# Side-chain swaps in a nanobody designed against a STAS domain protein

The target is a STAS domain-containing protein from Sphingomonadaceae: MMRKIVLPARCDRAAAEALLPEFQAALGAGPLSVDASETRQIGQAMLQLLLSARRTGDGATITPSPALLDAARLTGLENALFEGNTV

The starting nanobody, numbered sequentially rather than by an antibody scheme: QVQLQESGGGLVQAGGSLRLSCAASGSISSIYMSGWYRQAPGKEREFVAAISRDGLTFYADSVKGRFTISRDNAKNTVYLQMNSLKPEDTAVYYCAVALDRSRGFDYWGQGTQVTVSS

Structure prediction before any mutation:
């Protein structure tokens, strides 16, 4: 069974703070799925929370949106979040 | 406005390879990012790979090192080369496009079945 956290369309600092307890509760509760498919805007606080989720506990699988992919590229986090390759 | 058609799916034994194609038509000059998602029966749709207009590629952990996304701009076609296939790769594969960085993947193909037997 995989725990799932759904990100909102606007992932600013307030959204990250509101979701922090859910990420904390997922630690050690098995694999985590983060659904960011509806995210249109994402800020630095949420990016750091996603990075932490990838690095801790049983890991996390992130389902991205274009906004998240683009933000990861612009901040140099694409490998940490997705392990992308250039073609 | 944009129509997508996947092809290249089929039945293959574990360890084999397949190459999926996604041909785009319509208002294609505005495509910002193209991607592949997949959905197995009883599971949620999951991200597989994406390629930006600038050529940067992104992969899910489960496919890294085995799958390669690429693009042929002259044919308006995006490819997914899938090597070292495993039974857990069995799913319907969908291609999707986003028209700009502030939108989601709003356009989707009908999907192509990939079945990997052990």

The structures and outcomes below are computed, and remain unverified predictions rather than measurements.

1. Relative to the incumbent (the best design so far, here the starting nanobody), M33->L is predicted to make a far poorer binder. In CDR1, M33 lies against the target's P66 and L69, whereas the mutant has no reliable bound arrangement. Leucine is also hydrophobic, so its shorter, branched shape may be what suits this patch badly.

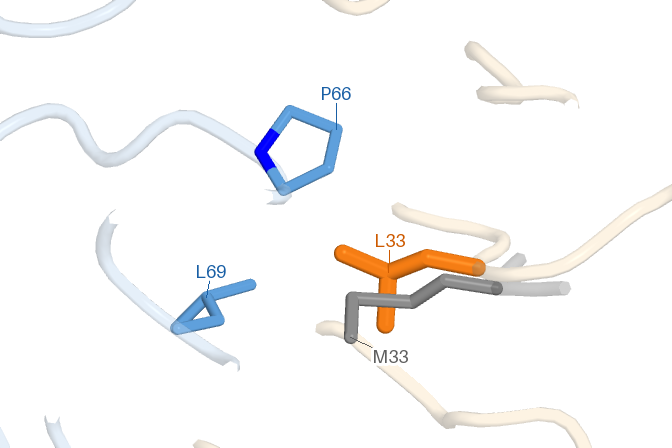
M33->L beside target P66 and L69, with the old side chain gray, the new one orange and target residues blue. Each close-up shows one of several predicted models, with close polar atoms joined by dashes; the text counts only contacts that most of the models share.

2. For the Y59->R mutant, the computed result is approximate parity with the incumbent. Neither tyrosine nor arginine at this CDR2 position holds a steady contact with the target, so the added charge has no evident partner. The swap is not kept.

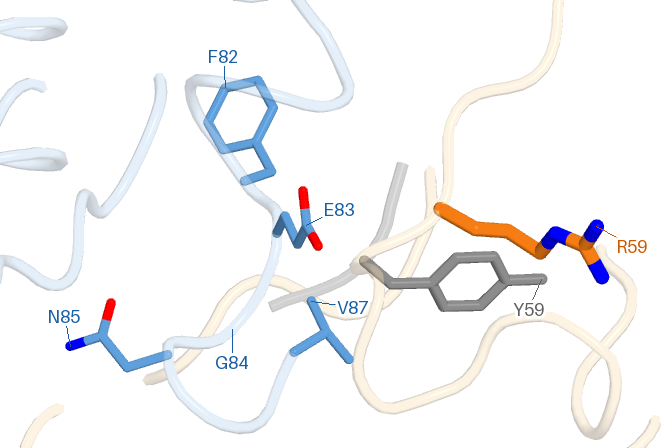
Y59->R with target residues F82 to N85.

3. Following M33->A, the target is expected to be bound worse than by the incumbent. Alanine probably cannot reach across target P66 and L69 as methionine does, and the model finds no dependable placement. Yet it costs less than leucine, so side-chain size alone does not account for this position.

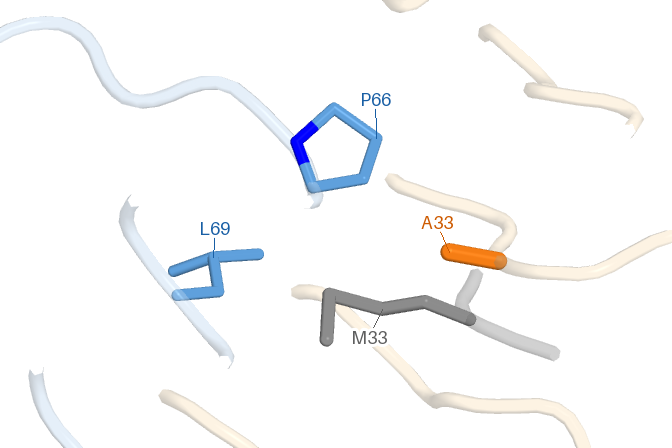
M33->A with target P66 and L69.

4. With S102->K/R103->N, binding is expected to decrease relative to the incumbent. Both original CDR3 residues graze target R40, and R103 also brushes P66. The swaps move a positive charge one place along the loop, and the docking becomes uncertain. Such light contacts do not explain the loss or show which swap causes it.

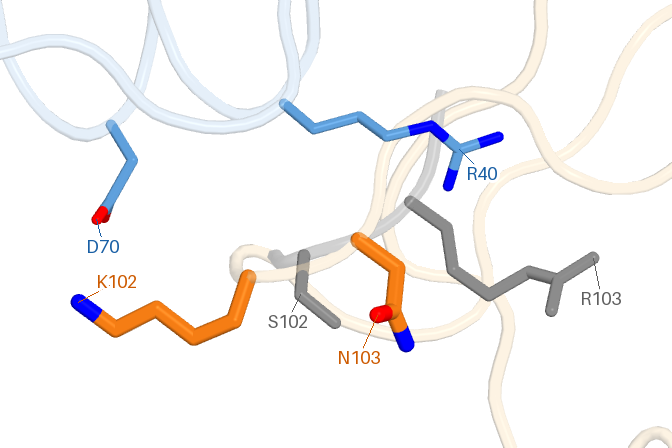
S102->K/R103->N with target R40 and D70.

5. The predicted affinity conferred by D54->G/G55->F trails that of the incumbent by a wide margin. D54 in CDR2 forms a salt bridge with target R73, which glycine cannot do. G55 has no steady contact, but phenylalanine there may restrict the loop's turn. Either change could underlie the mutant's lack of a well-defined complex.

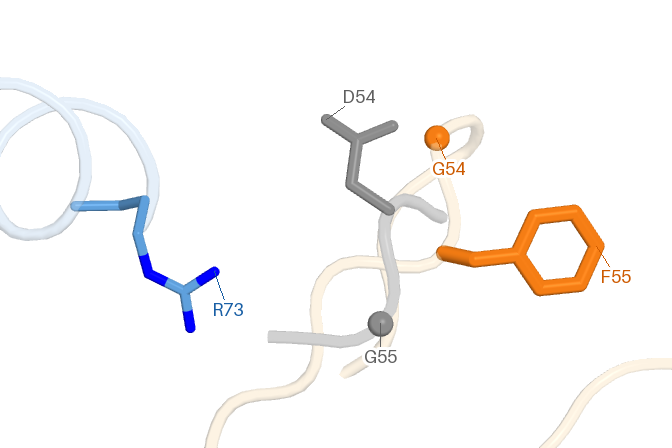
D54->G/G55->F with target R73.

6. Relative to the incumbent, Y32->N/Y59->D makes a much weaker binder in the model, with no settled position on the target. Y32 in CDR1 hydrogen-bonds to target D70 and R73 and rests against D70. Asparagine is polar too, but may be too short to do the same. The new acid at binder position 59, previously out of steady contact, could also contribute.

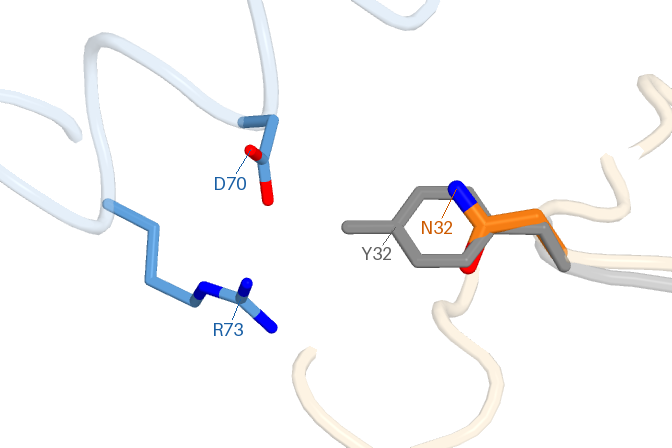
Y32->N, laid onto the earlier design's pose, with target D70 and R73.

7. The modelled result for I51->T/Y59->W is a large loss against the incumbent. Neither original CDR2 residue engages the target consistently, so lost contacts cannot explain why the mutant fails to dock convincingly. Position 51 usually faces a nanobody's core, and a smaller, polar threonine might loosen the loop's support, although the bulky tryptophan is equally suspect.

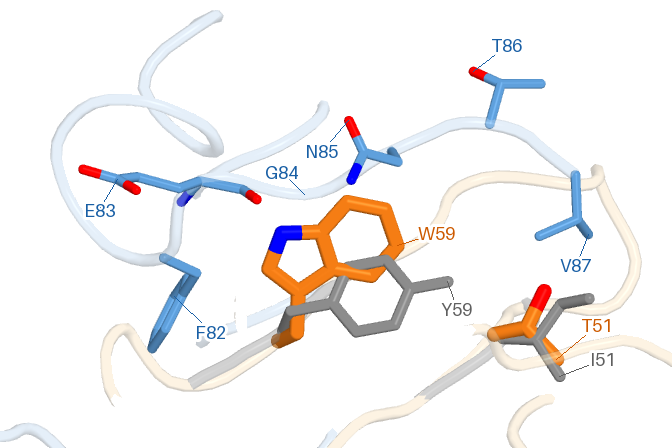
I51->T/Y59->W, laid onto the earlier design's pose, with target residues F82 to V87.

8. Following L56->P/S102->A, the target is predicted to be bound about as well as by the incumbent. Proline in CDR2 leans on target R73 as leucine does, and alanine in CDR3 preserves the faint contact with target R40. Elsewhere, binder D61 gains a backbone hydrogen bond with target F82, and binder E44 no longer sits near the like charge of target D35. These shifts bring no net benefit, and the incumbent stays.

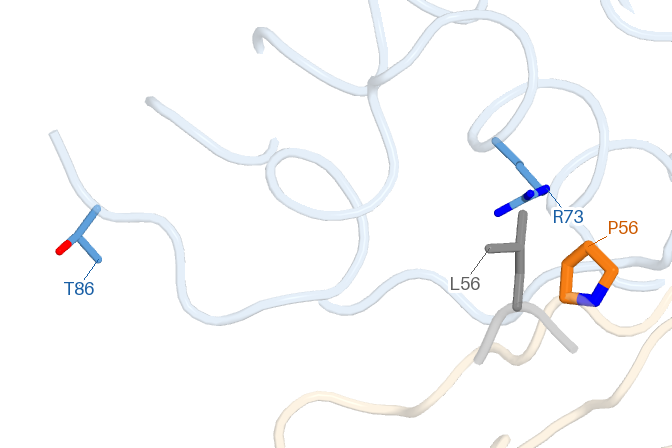
L56->P with target R73 and T86.

9. With I51->F, binding is expected to fall below that of the incumbent. Isoleucine here has no steady target contact to lose, yet the mutant's placement is doubtful. The effect is presumably indirect, perhaps a ring fitting poorly in the space beneath CDR2.

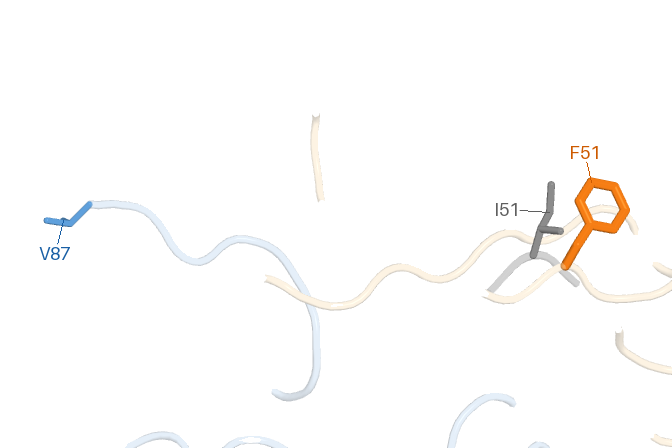
I51->F with target V87.

10. The computed affinity conferred by I51->F/Y59->W falls far short of the incumbent's. Again no regular contact is removed, and no credible complex emerges. Because I51->F alone costs less, tryptophan at position 59 seems to add a penalty of its own, at least in this pairing.

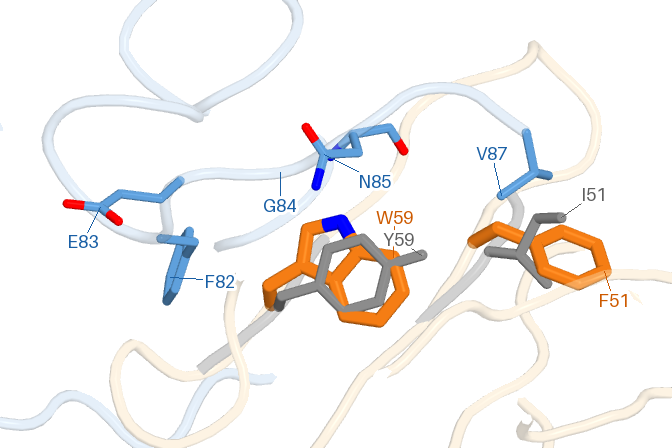
I51->F/Y59->W, laid onto the earlier design's pose, with target F82 to N85 and V87.

11. Relative to the incumbent, S52->R/R101->H is predicted to make a far poorer binder, whose docking is unresolved. R101 in CDR3 forms a salt bridge with target D70, which a shorter, mostly neutral histidine is unlikely to maintain. S52 in CDR2 just reaches target R73, so arginine there could bring two positive charges together. The two effects cannot be separated.

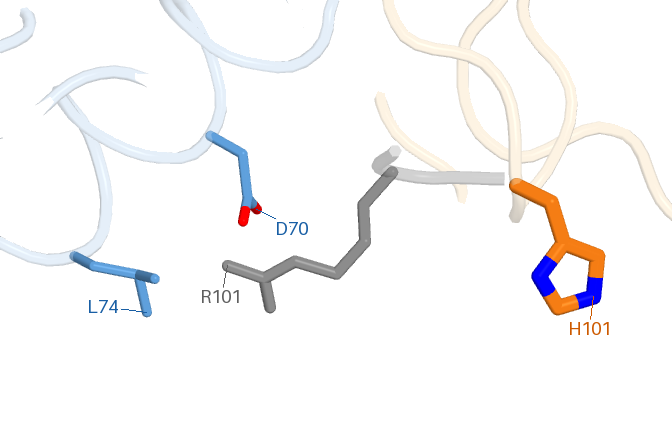
R101->H, laid onto the earlier design's pose, with target D70 and L74.

12. For F58->W, the computed result is roughly level with the incumbent. F58 in CDR2 rests on target L69. Tryptophan keeps that contact, extends to R73, and hydrogen-bonds to E78 and the L69 backbone, while the backbone of binder T57 gains a hydrogen bond to R73. The site accommodates a larger ring, but the extra contacts yield no clear advantage, and the swap is not carried forward.

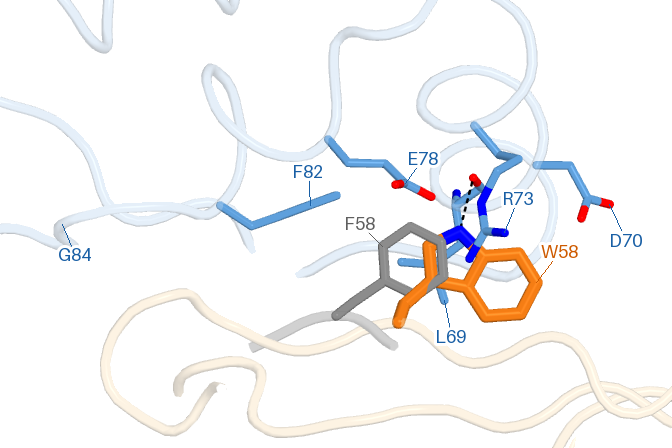
F58->W with target L69, R73, E78 and F82.

13. Following F105->L, the target is expected to be bound much worse than by the incumbent. F105 in CDR3 sits against target P66, and with leucine the model cannot place the binder securely. Aromatic faces pair well with proline rings, which suggests that hydrophobicity alone is insufficient here.

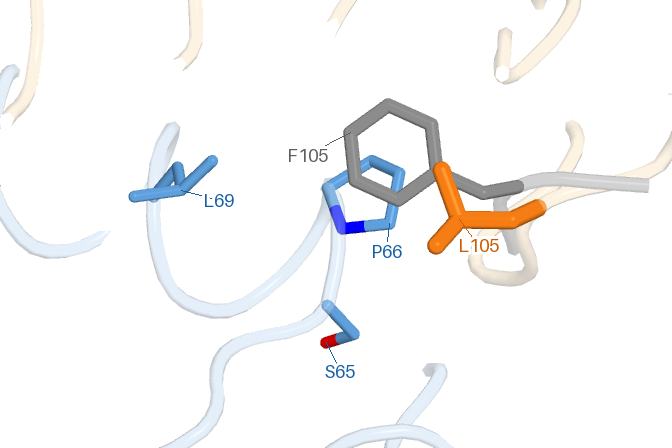
F105->L, laid onto the earlier design's pose, with target S65, P66 and L69.

14. With M33->F/Y59->R, binding is expected to increase greatly relative to the incumbent. F33 retains methionine's contacts with target P66 and L69 and adds D70, while R59 lightly meets target F82 and E83. Binder L56 now also reaches target E78, and binder F58 reaches F82. Since Y59->R alone is neutral, the likeliest source of the gain is the broad ring of F33 covering the patch more fully, although the swaps may cooperate. This mutant becomes the incumbent.

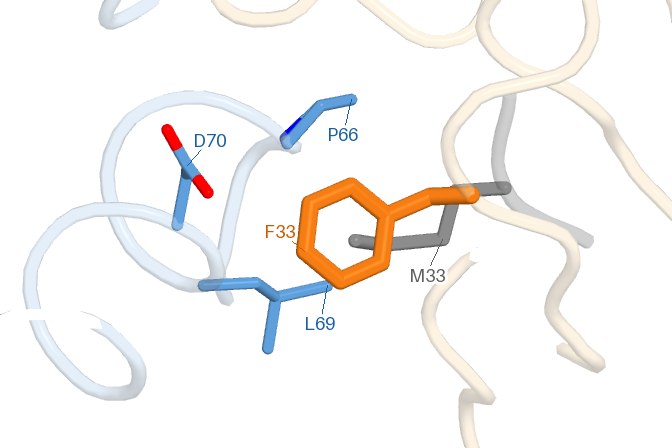
M33->F with target P66, L69 and D70.

15. The predicted affinity conferred by G104->Q lies far below that of the new incumbent. G104 in CDR3 only skims target R40 and P66, but with glutamine there is no trustworthy bound arrangement. A side chain may crowd this spot, or the loop may need a backbone conformation that favors glycine.

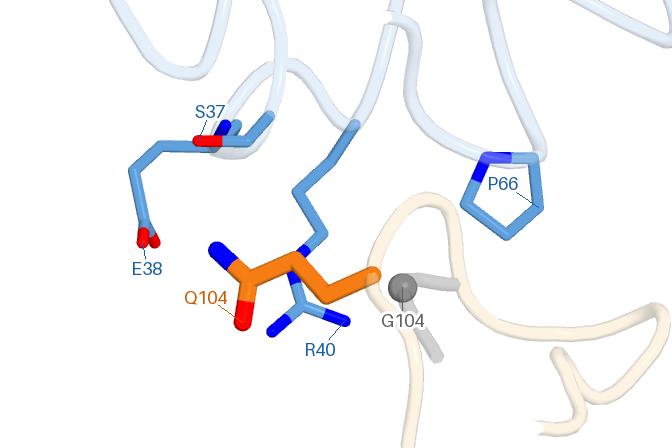
G104->Q, laid onto the earlier design's pose, with target S37, E38, R40 and P66.

16. Relative to the incumbent, G104->E makes a much poorer binder in the model. Glutamate might in principle pair with the nearby target R40, yet the docking is again uncertain. The similar losses with a neutral and an acidic side chain point to space or loop geometry rather than charge.

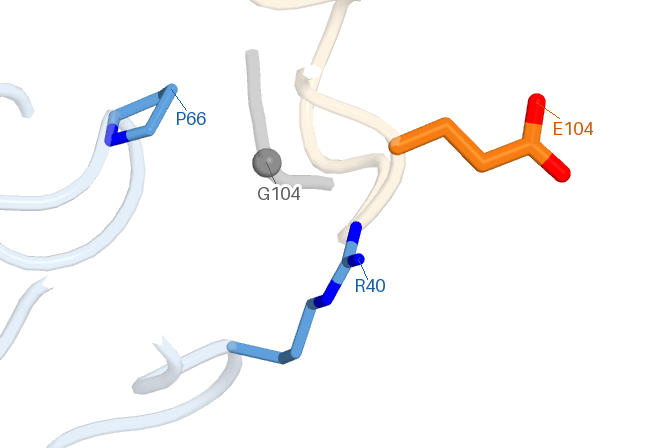
G104->E, laid onto the earlier design's pose, with target R40 and P66.

17. For Y32->Q/F105->M, the computed result is a large loss against the incumbent, with no clear binding position. The swaps remove both the tyrosine that hydrogen-bonds to target D70 and R73 and the phenylalanine that now covers P66 and L69. Flexible chains probably substitute poorly for these rings, in keeping with mutants 6 and 13, although their separate costs are unknown.

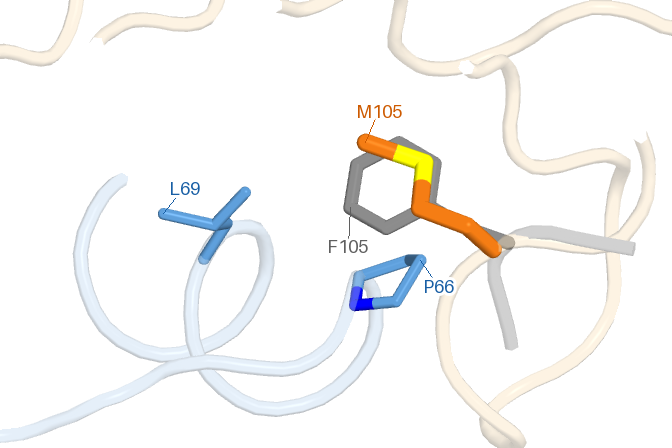
F105->M, laid onto the earlier design's pose, with target P66 and L69.

18. Following L56->T, the target is predicted to be bound better than by the incumbent. Threonine keeps leucine's contacts with target R73 and E78, and a small polar group may suit these charged neighbors better. Binder D61 also gains hydrogen bonds to the backbones of target F82 and G84, although the first of these appears in mutant 8 without benefit. The swap is kept.

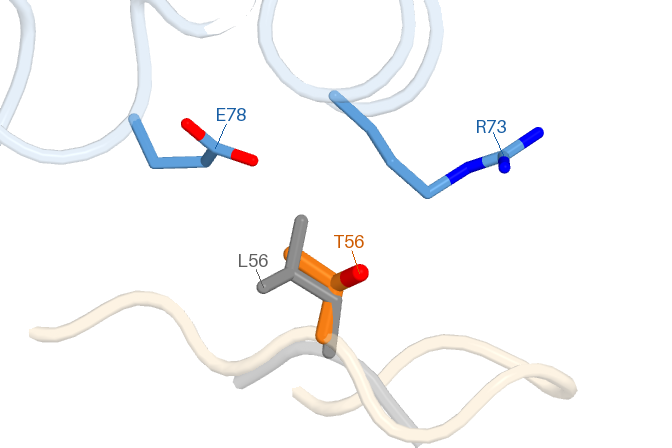
L56->T with target R73 and E78.

The best design overall carries M33->F/L56->T/Y59->R. It is predicted to bind far better than the starting nanobody, with moderate confidence in the modelled interface: QVQLQESGGGLVQAGGSLRLSCAASGSISSIYFSGWYRQAPGKEREFVAAISRDGTTFRADSVKGRFTISRDNAKNTVYLQMNSLKPEDTAVYYCAVALDRSRGFDYWGQGTQVTVSS

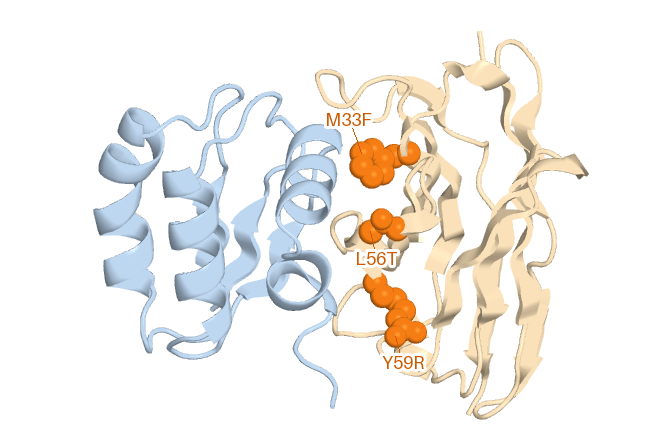
The final complex, with the target pale blue, the binder pale orange and the side chains that differ from the start as orange spheres.

The predictions favor aromatic cover for the target's helical P66 and L69, supplied by binder F33 and F105. Binder F58 extends that cover from L69 toward F82, and tryptophan serves about equally well there in the starting design. The adjacent charged residues appear to want complementary partners: binder R101 for target D70, binder D54 for target R73, and Y32 hydrogen-bonding to both, although these three are only ever replaced alongside other swaps. Beside target R73 and E78, threonine is preferred to leucine at binder position 56. At the edge of the final model, binder R59, D61 and E44 form salt bridges with target E83, R54 and K4 respectively, with their individual value unestablished.

The predictions disfavor leucine or alanine at binder position 33, leucine at 105, and paired swaps that remove Y32, D54 or R101. They also favor leaving G104 and I51 in place and avoiding tryptophan at 59, since even positions with little or no target contact seem to help hold the binding loops in shape.